The target is a phage ABA sandwich domain-containing protein from Burkholderiales.

Target sequence: MNDRMLLEAAARAAGIVGTYDEPIPGICGIYEPVIGGADCPWNPLANDGQALRLAVKLHIQISIYKESATVWAHTPELLGYGSGGCPSYQAHSLISEPFGGDPNAATRRAIVRAAAAMGSKSNRS

Starting minibinder: GSEEELRKLREKLKKVSDNIEEYEKEIPPEVLESKEFKELVEAIKQGAPPEEIERKANKVIKNNPFLPPNLLLDFVQSFIVFIPLIKALQ

The predicted pose of the binder on its target:
């Protein structure tokens, strides 16, 4: 899934309204429809604060494994209750990102991919 | 020297092996015996790329909704570290 598709799906999960654009080379993301104003794209792949707020909003759990230089992200999803009222959970997706020399970028990407997985499965009734 | 390096490797191997054993005690036996879990472990042993390990880990979670995801992840990461240590001592 390319970065545009990831950002569009993550925006759907997060309730971010806008369209993907790259009006200046290298400055890209989801832009809200603003008339006559300055725009800042929503792009949690490139913005630490936006990634953090995305993870908090969607309850994305992050596990950082220093020895294998890997970060994982996932969300629990309540499926229902079994006999005796015990809750049953299933993760939407388990996402892994190697650090690749930039653990912060890997973490942002893991968060966005986990959010994108939620946006691809979201019920929008 | 090289004896000191071997001692450090053996100490690390024991620590990682102990962690794996502790996680295995917490994983339900039906998960440990499942096809998807065995395929995940085999992929790690074969040095599969991260995207294959991710896919196989997802199969385990999908088929075992009561398995805490963090338990599986901690096991997987310990096992990924374990394999190179074993090879380095052989």
């Amino acid at each position: 899934m390319n970065d545009r598709m990831l950002l569009e799906a993550a925006a759907r999960a997060a309730g971010i309204v806008g369209t993907y654009d790259e009006p200046i080379p290298g400055i890209c993301g989801i832009y809200e429809p603003v008339i006559g104003g300055a725009d800042c794209p929503w792009n949690p792949l490139a913005n630490d604060g936006q990634a953090l707020r995305l993870a908090v909003k969607l309850h994305i759990q992050i596990s950082i494994y220093k020895e294998s230089a890997t970060v994982w992200a996932h969300t629990p999803e309540l499926l229902g209750y079994g006999s005796g009222g015990c809750p049953s959970y299933q993760a939407h997706s388990l996402i892994s990102e190697p650090f690749g020399g930039d653990p912060n970028a890997a973490t942002r990407r893991a968060i966005v991919r986990a959010a994108a997985a939620m946006g691809s499965k979201s019920n929008r009734s | 020297g090289s004896e000191e390096e071997l001692r450090k490797l053996r100490e690390k191997l024991k620590k990682v092996s102990d962690n794996i054993e502790e996680y295995e005690k917490e994983i339900p036996p039906e998960v440990l015996e499942s096809k998807e879990f065995k395929e995940l472990v085999e992929a790690i042993k074969q040095g599969a790329p991260p995207e294959e390990i991710e896919r196989k880990a997802n199969k385990v979670i999908k088929n075992n909704p009561f398995l805490p995801p963090n338990l599986l992840l901690d096991f997987v990461q310990s096992f990924i570290v374990f394999i190179p240590l074993i090879k380095a001592l052989q």

All structures and binding effects here are computed, not measured.

## Design 1

Problem: Does mutating the binder with G47L+P50Q+Q77M improve predicted recognition of the target?

Solution: Yes, it improves. In helix 4, Q50 trades proline's contact with target P98 for packing and a hydrogen bond with target S96. In helix 5, M77 gives up a hydrogen bond to target S68 but spreads across target Y65, T70 and W72. Loop residue L47 makes no lasting contact. Either interface change could help, and this design becomes the parent, the best so far, on which further mutations are made.

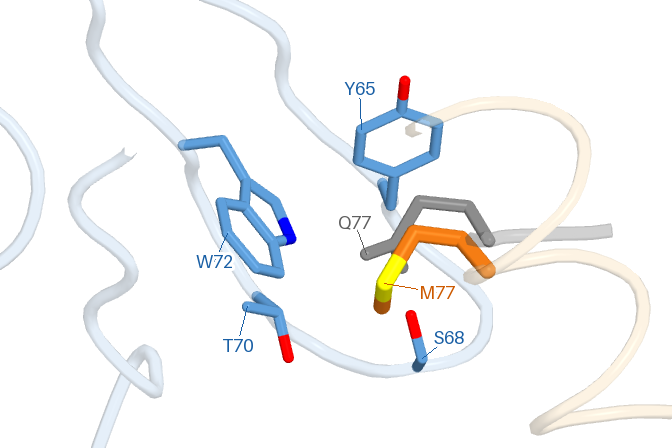
Q77M near target Y65, S68, T70 and W72, with the old side chain gray, the new orange and the target blue. Only one of the repeated predictions is pictured each time, with dashes for its possible hydrogen bonds; some don't hold up in repeat predictions, and the text doesn't count them.

## Design 2

Problem: My budget covers only predicted gains in binding. Does E54M+L73A qualify?

Solution: It doesn't; predicted binding drops sharply. The parent's E54, in helix 4, forms a salt bridge with target R113 and hydrogen bonds to target S96. Methionine packs there but supplies neither. Meanwhile, the smaller A73 loses target Y65. Both losses may matter.

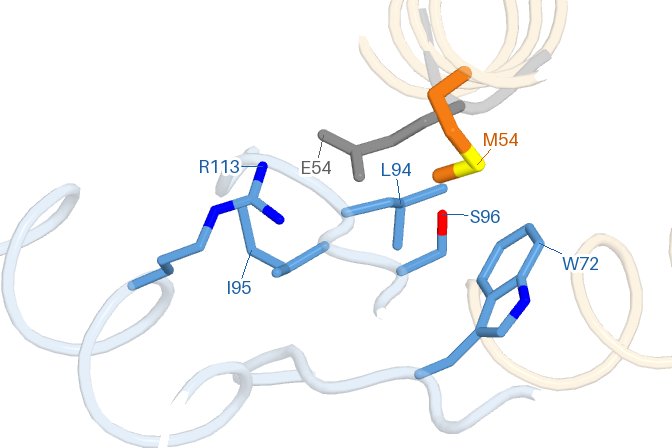
E54M near target W72, L94, I95, S96 and R113.

## Design 3

Problem: Is I61N+P84R bad news for predicted binding?

Solution: No, good news: it rises. N61 packs against target L94 as isoleucine did, and R84 only grazes target S68. Binder D74 gains a backbone hydrogen bond to target Y65. These small changes leave the gain largely unexplained, though removing a proline may steady helix 5. This becomes the parent.

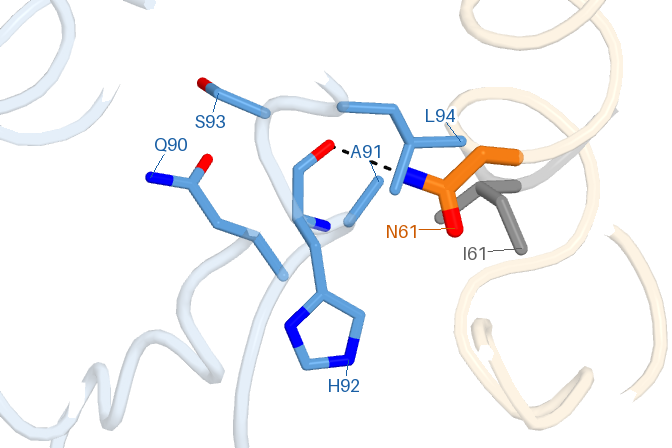
I61N beside target Q90, A91 and L94.

## Design 4

Problem: If Q50E+E54S+P65M+L73I were adopted, would it be worth keeping for binding?

Solution: No, predicted binding declines steeply. E50 and S54 still hydrogen-bond to target S96, but both lose their packing, and the short, neutral serine cannot bridge to target R113. Binder N70 also loses its hydrogen bond to target H74. M65 merely brushes the target and I73 keeps leucine's contacts, so suspicion falls mainly on helix 4.

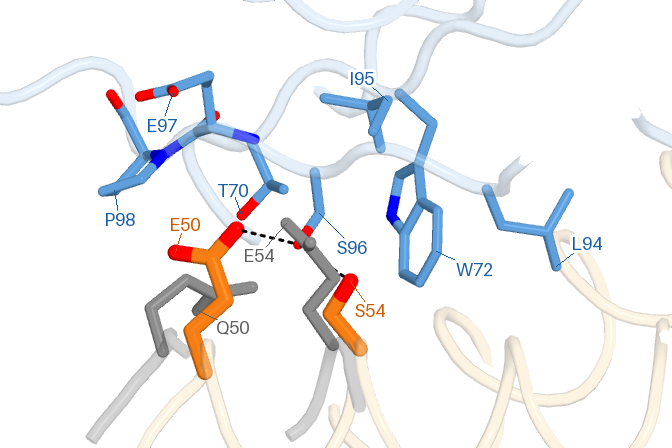
E54S+Q50E near target W72, S96 and P98.

## Design 5

Problem: Say whether N64H+L73I raises predicted binding.

Solution: It doesn't; it lowers it greatly. Loop position 64 has no stable contact either way, while I73 adds target H74 and L94. Elsewhere, binder E54 slips off target W72 and binder N61 off target L94. Helix 4 may have shifted, but the cause is unclear.

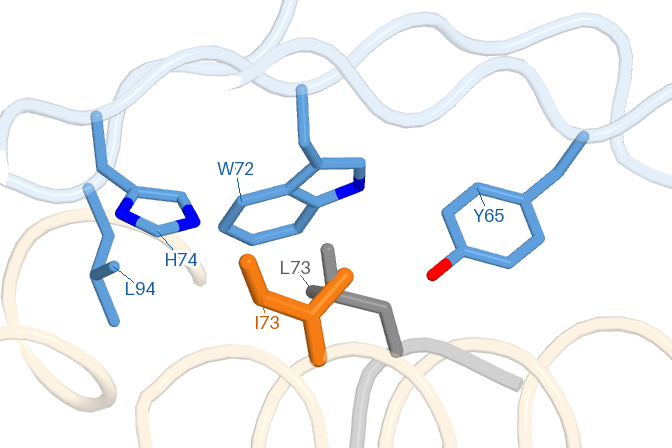
L73I among target Y65, W72, H74 and L94.

## Design 6

Problem: Does F66Y+P69A+L73I+M77Q confer better predicted recognition?

Solution: Yes, it improves. The restored Q77 keeps methionine's packing and adds hydrogen bonds to target S68, T70 and W72, so an amide seems to suit this partly polar patch. Loop residue Y66 picks up target S88, A69 stays against target H74, and I73 reaches target L94. No single mutation can take the credit, but L73I is evidently tolerable in this company. This becomes the parent.

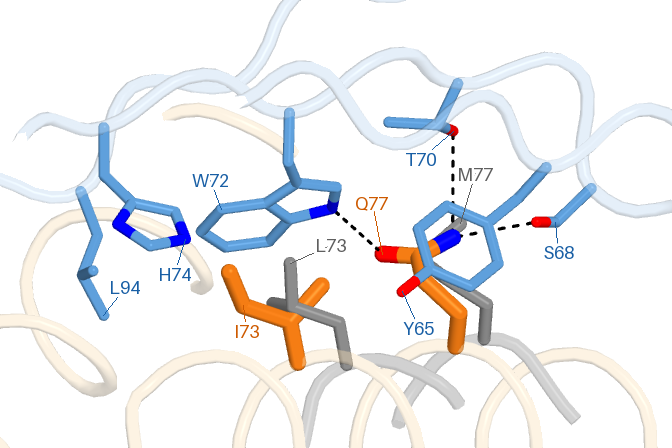
M77Q+L73I near target Y65, S68, T70, W72 and L94.

## Design 7

Problem: I can fund only predicted improvements. Does E54R+N58K+I73L+Q77F make the cut?

Solution: It doesn't; predicted binding plunges, and the binder has no reliable placement. R54 would put a positive charge beside target R113, and F77 cannot make glutamine's hydrogen bonds. K58 also replaces an asparagine bonded to the backbone of target L94. Any of these could contribute.

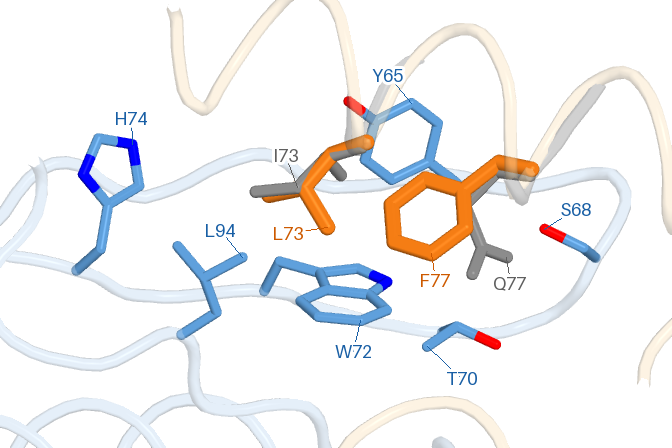
Q77F+I73L overlaid on the parent's pose, near target Y65, T70 and W72.

## Design 8

Problem: Honestly, does K45E+N70Q spell trouble for predicted binding?

Solution: Yes, it suffers badly, and the modelled arrangement is uncertain. The parent's N70, in helix 5, hydrogen-bonds to target H74, which a longer amide might miss. K45, in helix 3, has no lasting target contact, though reversing its charge could act indirectly. The two effects cannot be separated.

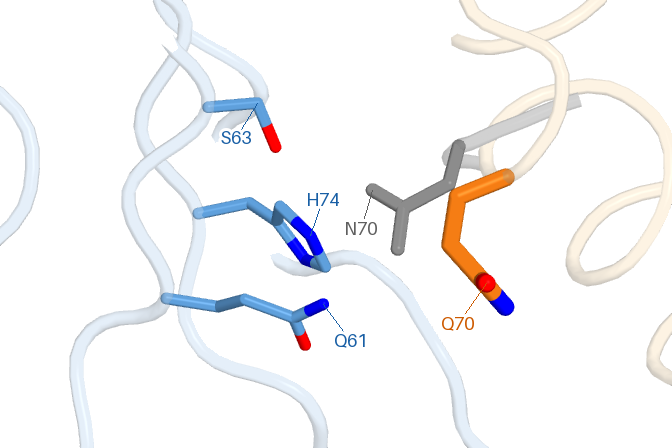
N70Q near target Q61, S63 and H74.

## Design 9

Problem: Would N58V+N61S+I73M+I80T be worth keeping for binding?

Solution: No, predicted binding declines. V58 still packs against target L94 but cannot hydrogen-bond to its backbone. S61 loses the hydrogen bonds to target Q90 and A91 that N61 makes in this parent. M73 adds contact with target H74, and T80 drops a faint one with target S68. The extra packing apparently fails to repay the lost polar contacts.

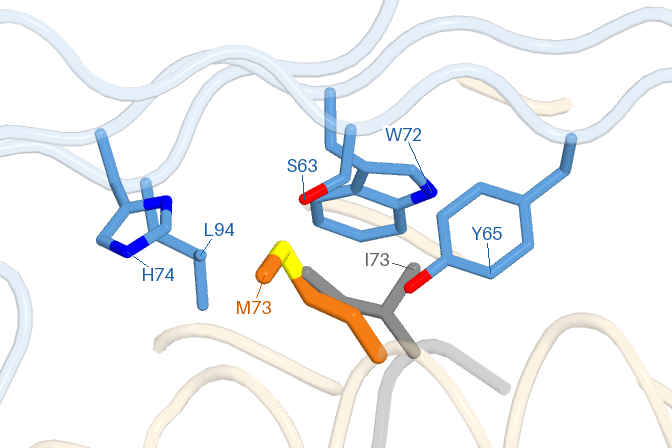
I73M among target Y65, W72, H74 and L94.

## Design 10

Problem: Say whether A57V+P68S+N70Q lifts predicted binding.

Solution: It doesn't; it lowers it substantially. In helix 4, V57 touches target L94 instead of W72, and Q70 switches its hydrogen bond from target H74 to Y65. S68 in the binder's loop makes no lasting contact. Binder Q50, A69 and Q77 each lose some packing, suggesting that both helices sit less snugly.

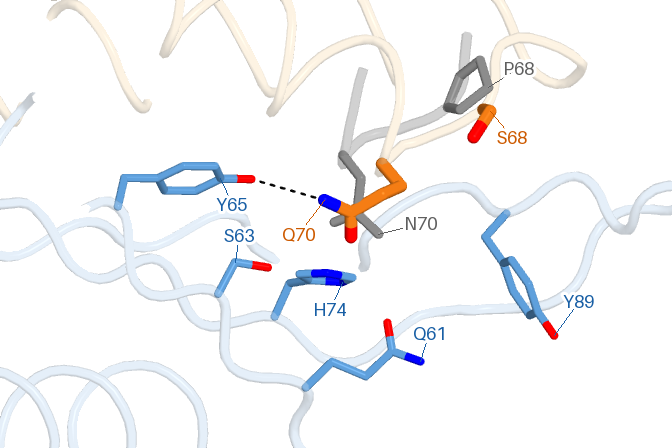
N70Q+P68S near target S63, Y65 and H74.

## Design 11

Problem: Does Q50A+E54D+N58I+D74R improve predicted recognition?

Solution: No, it worsens greatly, leaving no trustworthy pose. All four replaced residues hydrogen-bond to the target in the parent. The side chains of A50 and I58 cannot, R74 reverses a charge beside target Y65, and D54, though still acidic, may be too short to reach target R113.

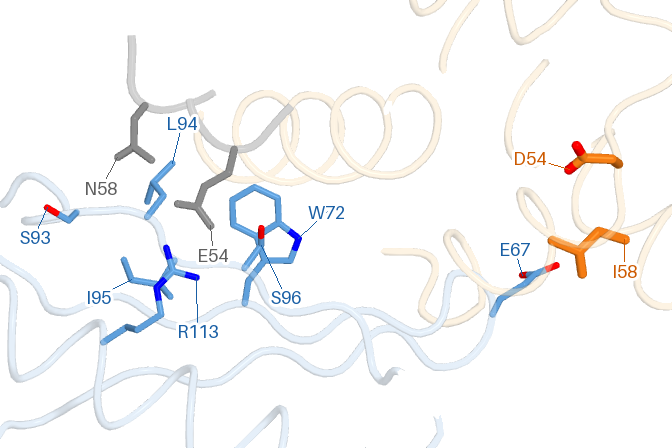
E54D+N58I overlaid on the parent's pose, near target L94, S96 and R113.

## Design 12

Problem: Only predicted gains fit my budget. Does E54Q+D74E+V81R qualify?

Solution: It doesn't; predicted binding falls heavily, with no dependable placement. Q54 keeps glutamate's shape but lacks the charge that pairs with target R113. E74 lengthens a hydrogen-bond partner of target Y65, and R81 replaces a compact valine against target E67. The lost salt bridge is a plausible cause, though not an isolated one.

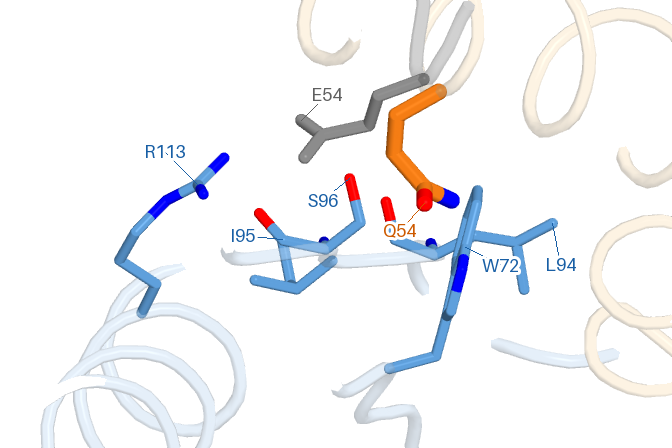
E54Q overlaid on the parent's pose, near target W72, S96 and R113.

## Design 13

Problem: Is N19R+Q77M bad news for predicted binding?

Solution: Yes, it suffers severely, and the pose becomes uncertain. N19, in helix 1, has no stable target contact, whereas replacing Q77 removes hydrogen bonds to target S68, T70 and W72. Methionine was part of the gain in design 1, so either its value depends on its surroundings or R19 does indirect harm.

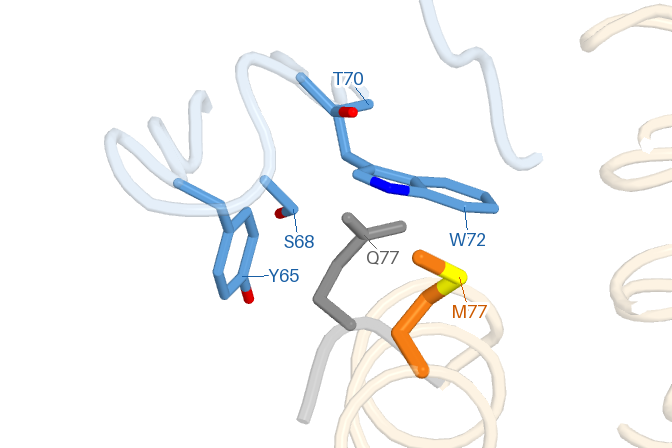
Q77M overlaid on the parent's pose, near target Y65, S68, T70 and W72.

## Design 14

Problem: If Y66G+N70Q were adopted, would it earn its place?

Solution: Not especially; predicted binding barely changes, so the parent stays. G66 gives up target S88, while Q70 exchanges target H74 for hydrogen bonds to target S63 and Y65. N70Q can therefore be accommodated, and the losses in designs 8 and 10 may depend on its companion mutations.

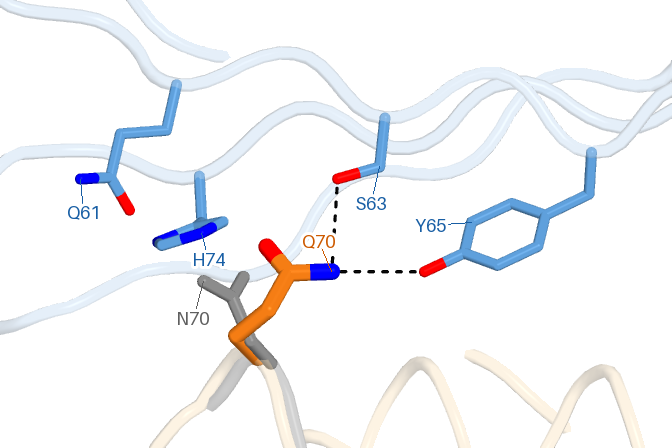
N70Q near target S63, Y65 and H74.

## Design 15

Problem: Say whether N58Y+D74A+Q77N raises predicted binding.

Solution: It doesn't; it lowers it. Y58 trades the hydrogen bond to target L94 for bonds to target H92 and K121. A74 cannot hydrogen-bond to target Y65, and the shorter N77 no longer reaches target T70. The new contacts seem not to offset the old.

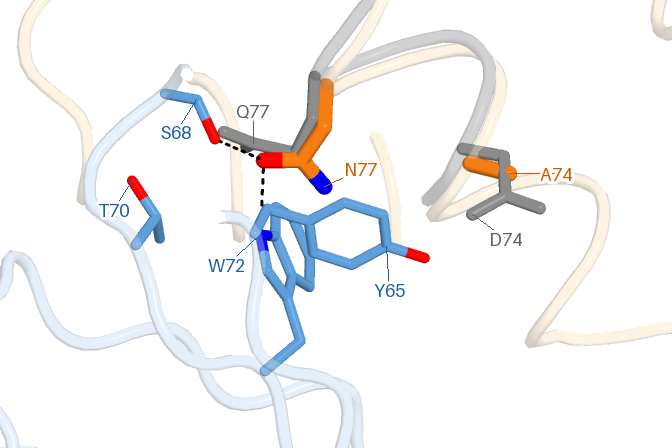
Q77N+D74A near target Y65, S68, T70 and W72.

## Design 16

Problem: Does N58I+P65W+Y66E confer improved predicted recognition?

Solution: No, it worsens sharply, and no convincing pose emerges. I58 lacks the amide that bonds to target L94. In the loop, bulky W65 replaces a proline that skims the target, and E66 puts a charge where tyrosine rested on target S88. The blame cannot be divided.

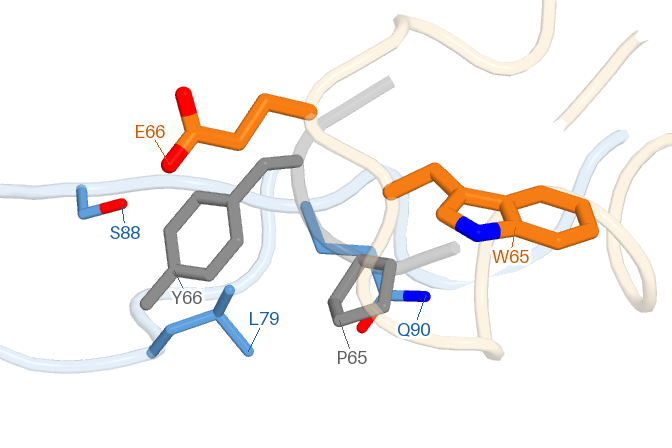
P65W+Y66E overlaid on the parent's pose, near target L79, S88 and Q90.

## What the target wants

The best is design 6, carrying G47L+P50Q+I61N+F66Y+P69A+L73I+P84R. It is predicted to bind far better than the start, with a confidently modelled interface.

Final sequence: GSEEELRKLREKLKKVSDNIEEYEKEIPPEVLESKEFKELVEAIKQLAPQEEIERKANKVNKNNPYLPANLLIDFVQSFIVFIRLIKALQ

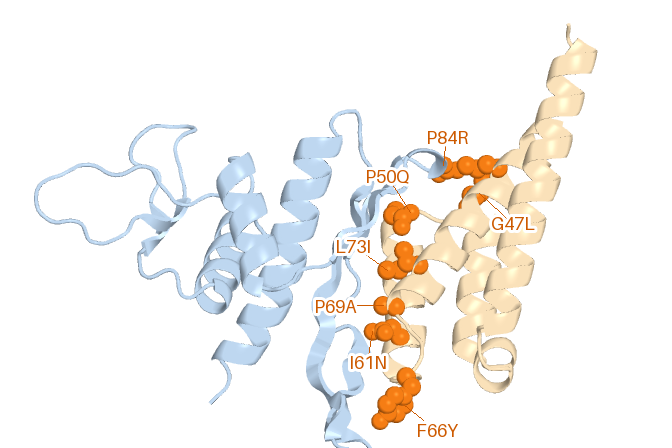
The final complex, with the target pale blue, the binder pale orange and side chains differing from the start as orange spheres.

The predictions favor two helices laid across target strands, with hydrogen bonds surrounding the packing on target Y65, W72 and L94. In helix 4, they favor glutamate at 54, facing target S96 and R113, and amides at 50, 58 and 61. Every design replacing E54 fares far worse, and every one replacing N58 loses ground, though always alongside other mutations.

In helix 5, they favor a hydrophobic residue such as isoleucine at 73, aspartate at 74 for target Y65, and glutamine at 77 for target S68, T70 and W72. Binder K12 and V81 meet target E67 at the edge, while positions 66 and 70 show some tolerance. The predictions disfavor shortening, neutralizing or reversing the acid at 54, and generally disfavor trading established hydrogen bonds for hydrophobic bulk.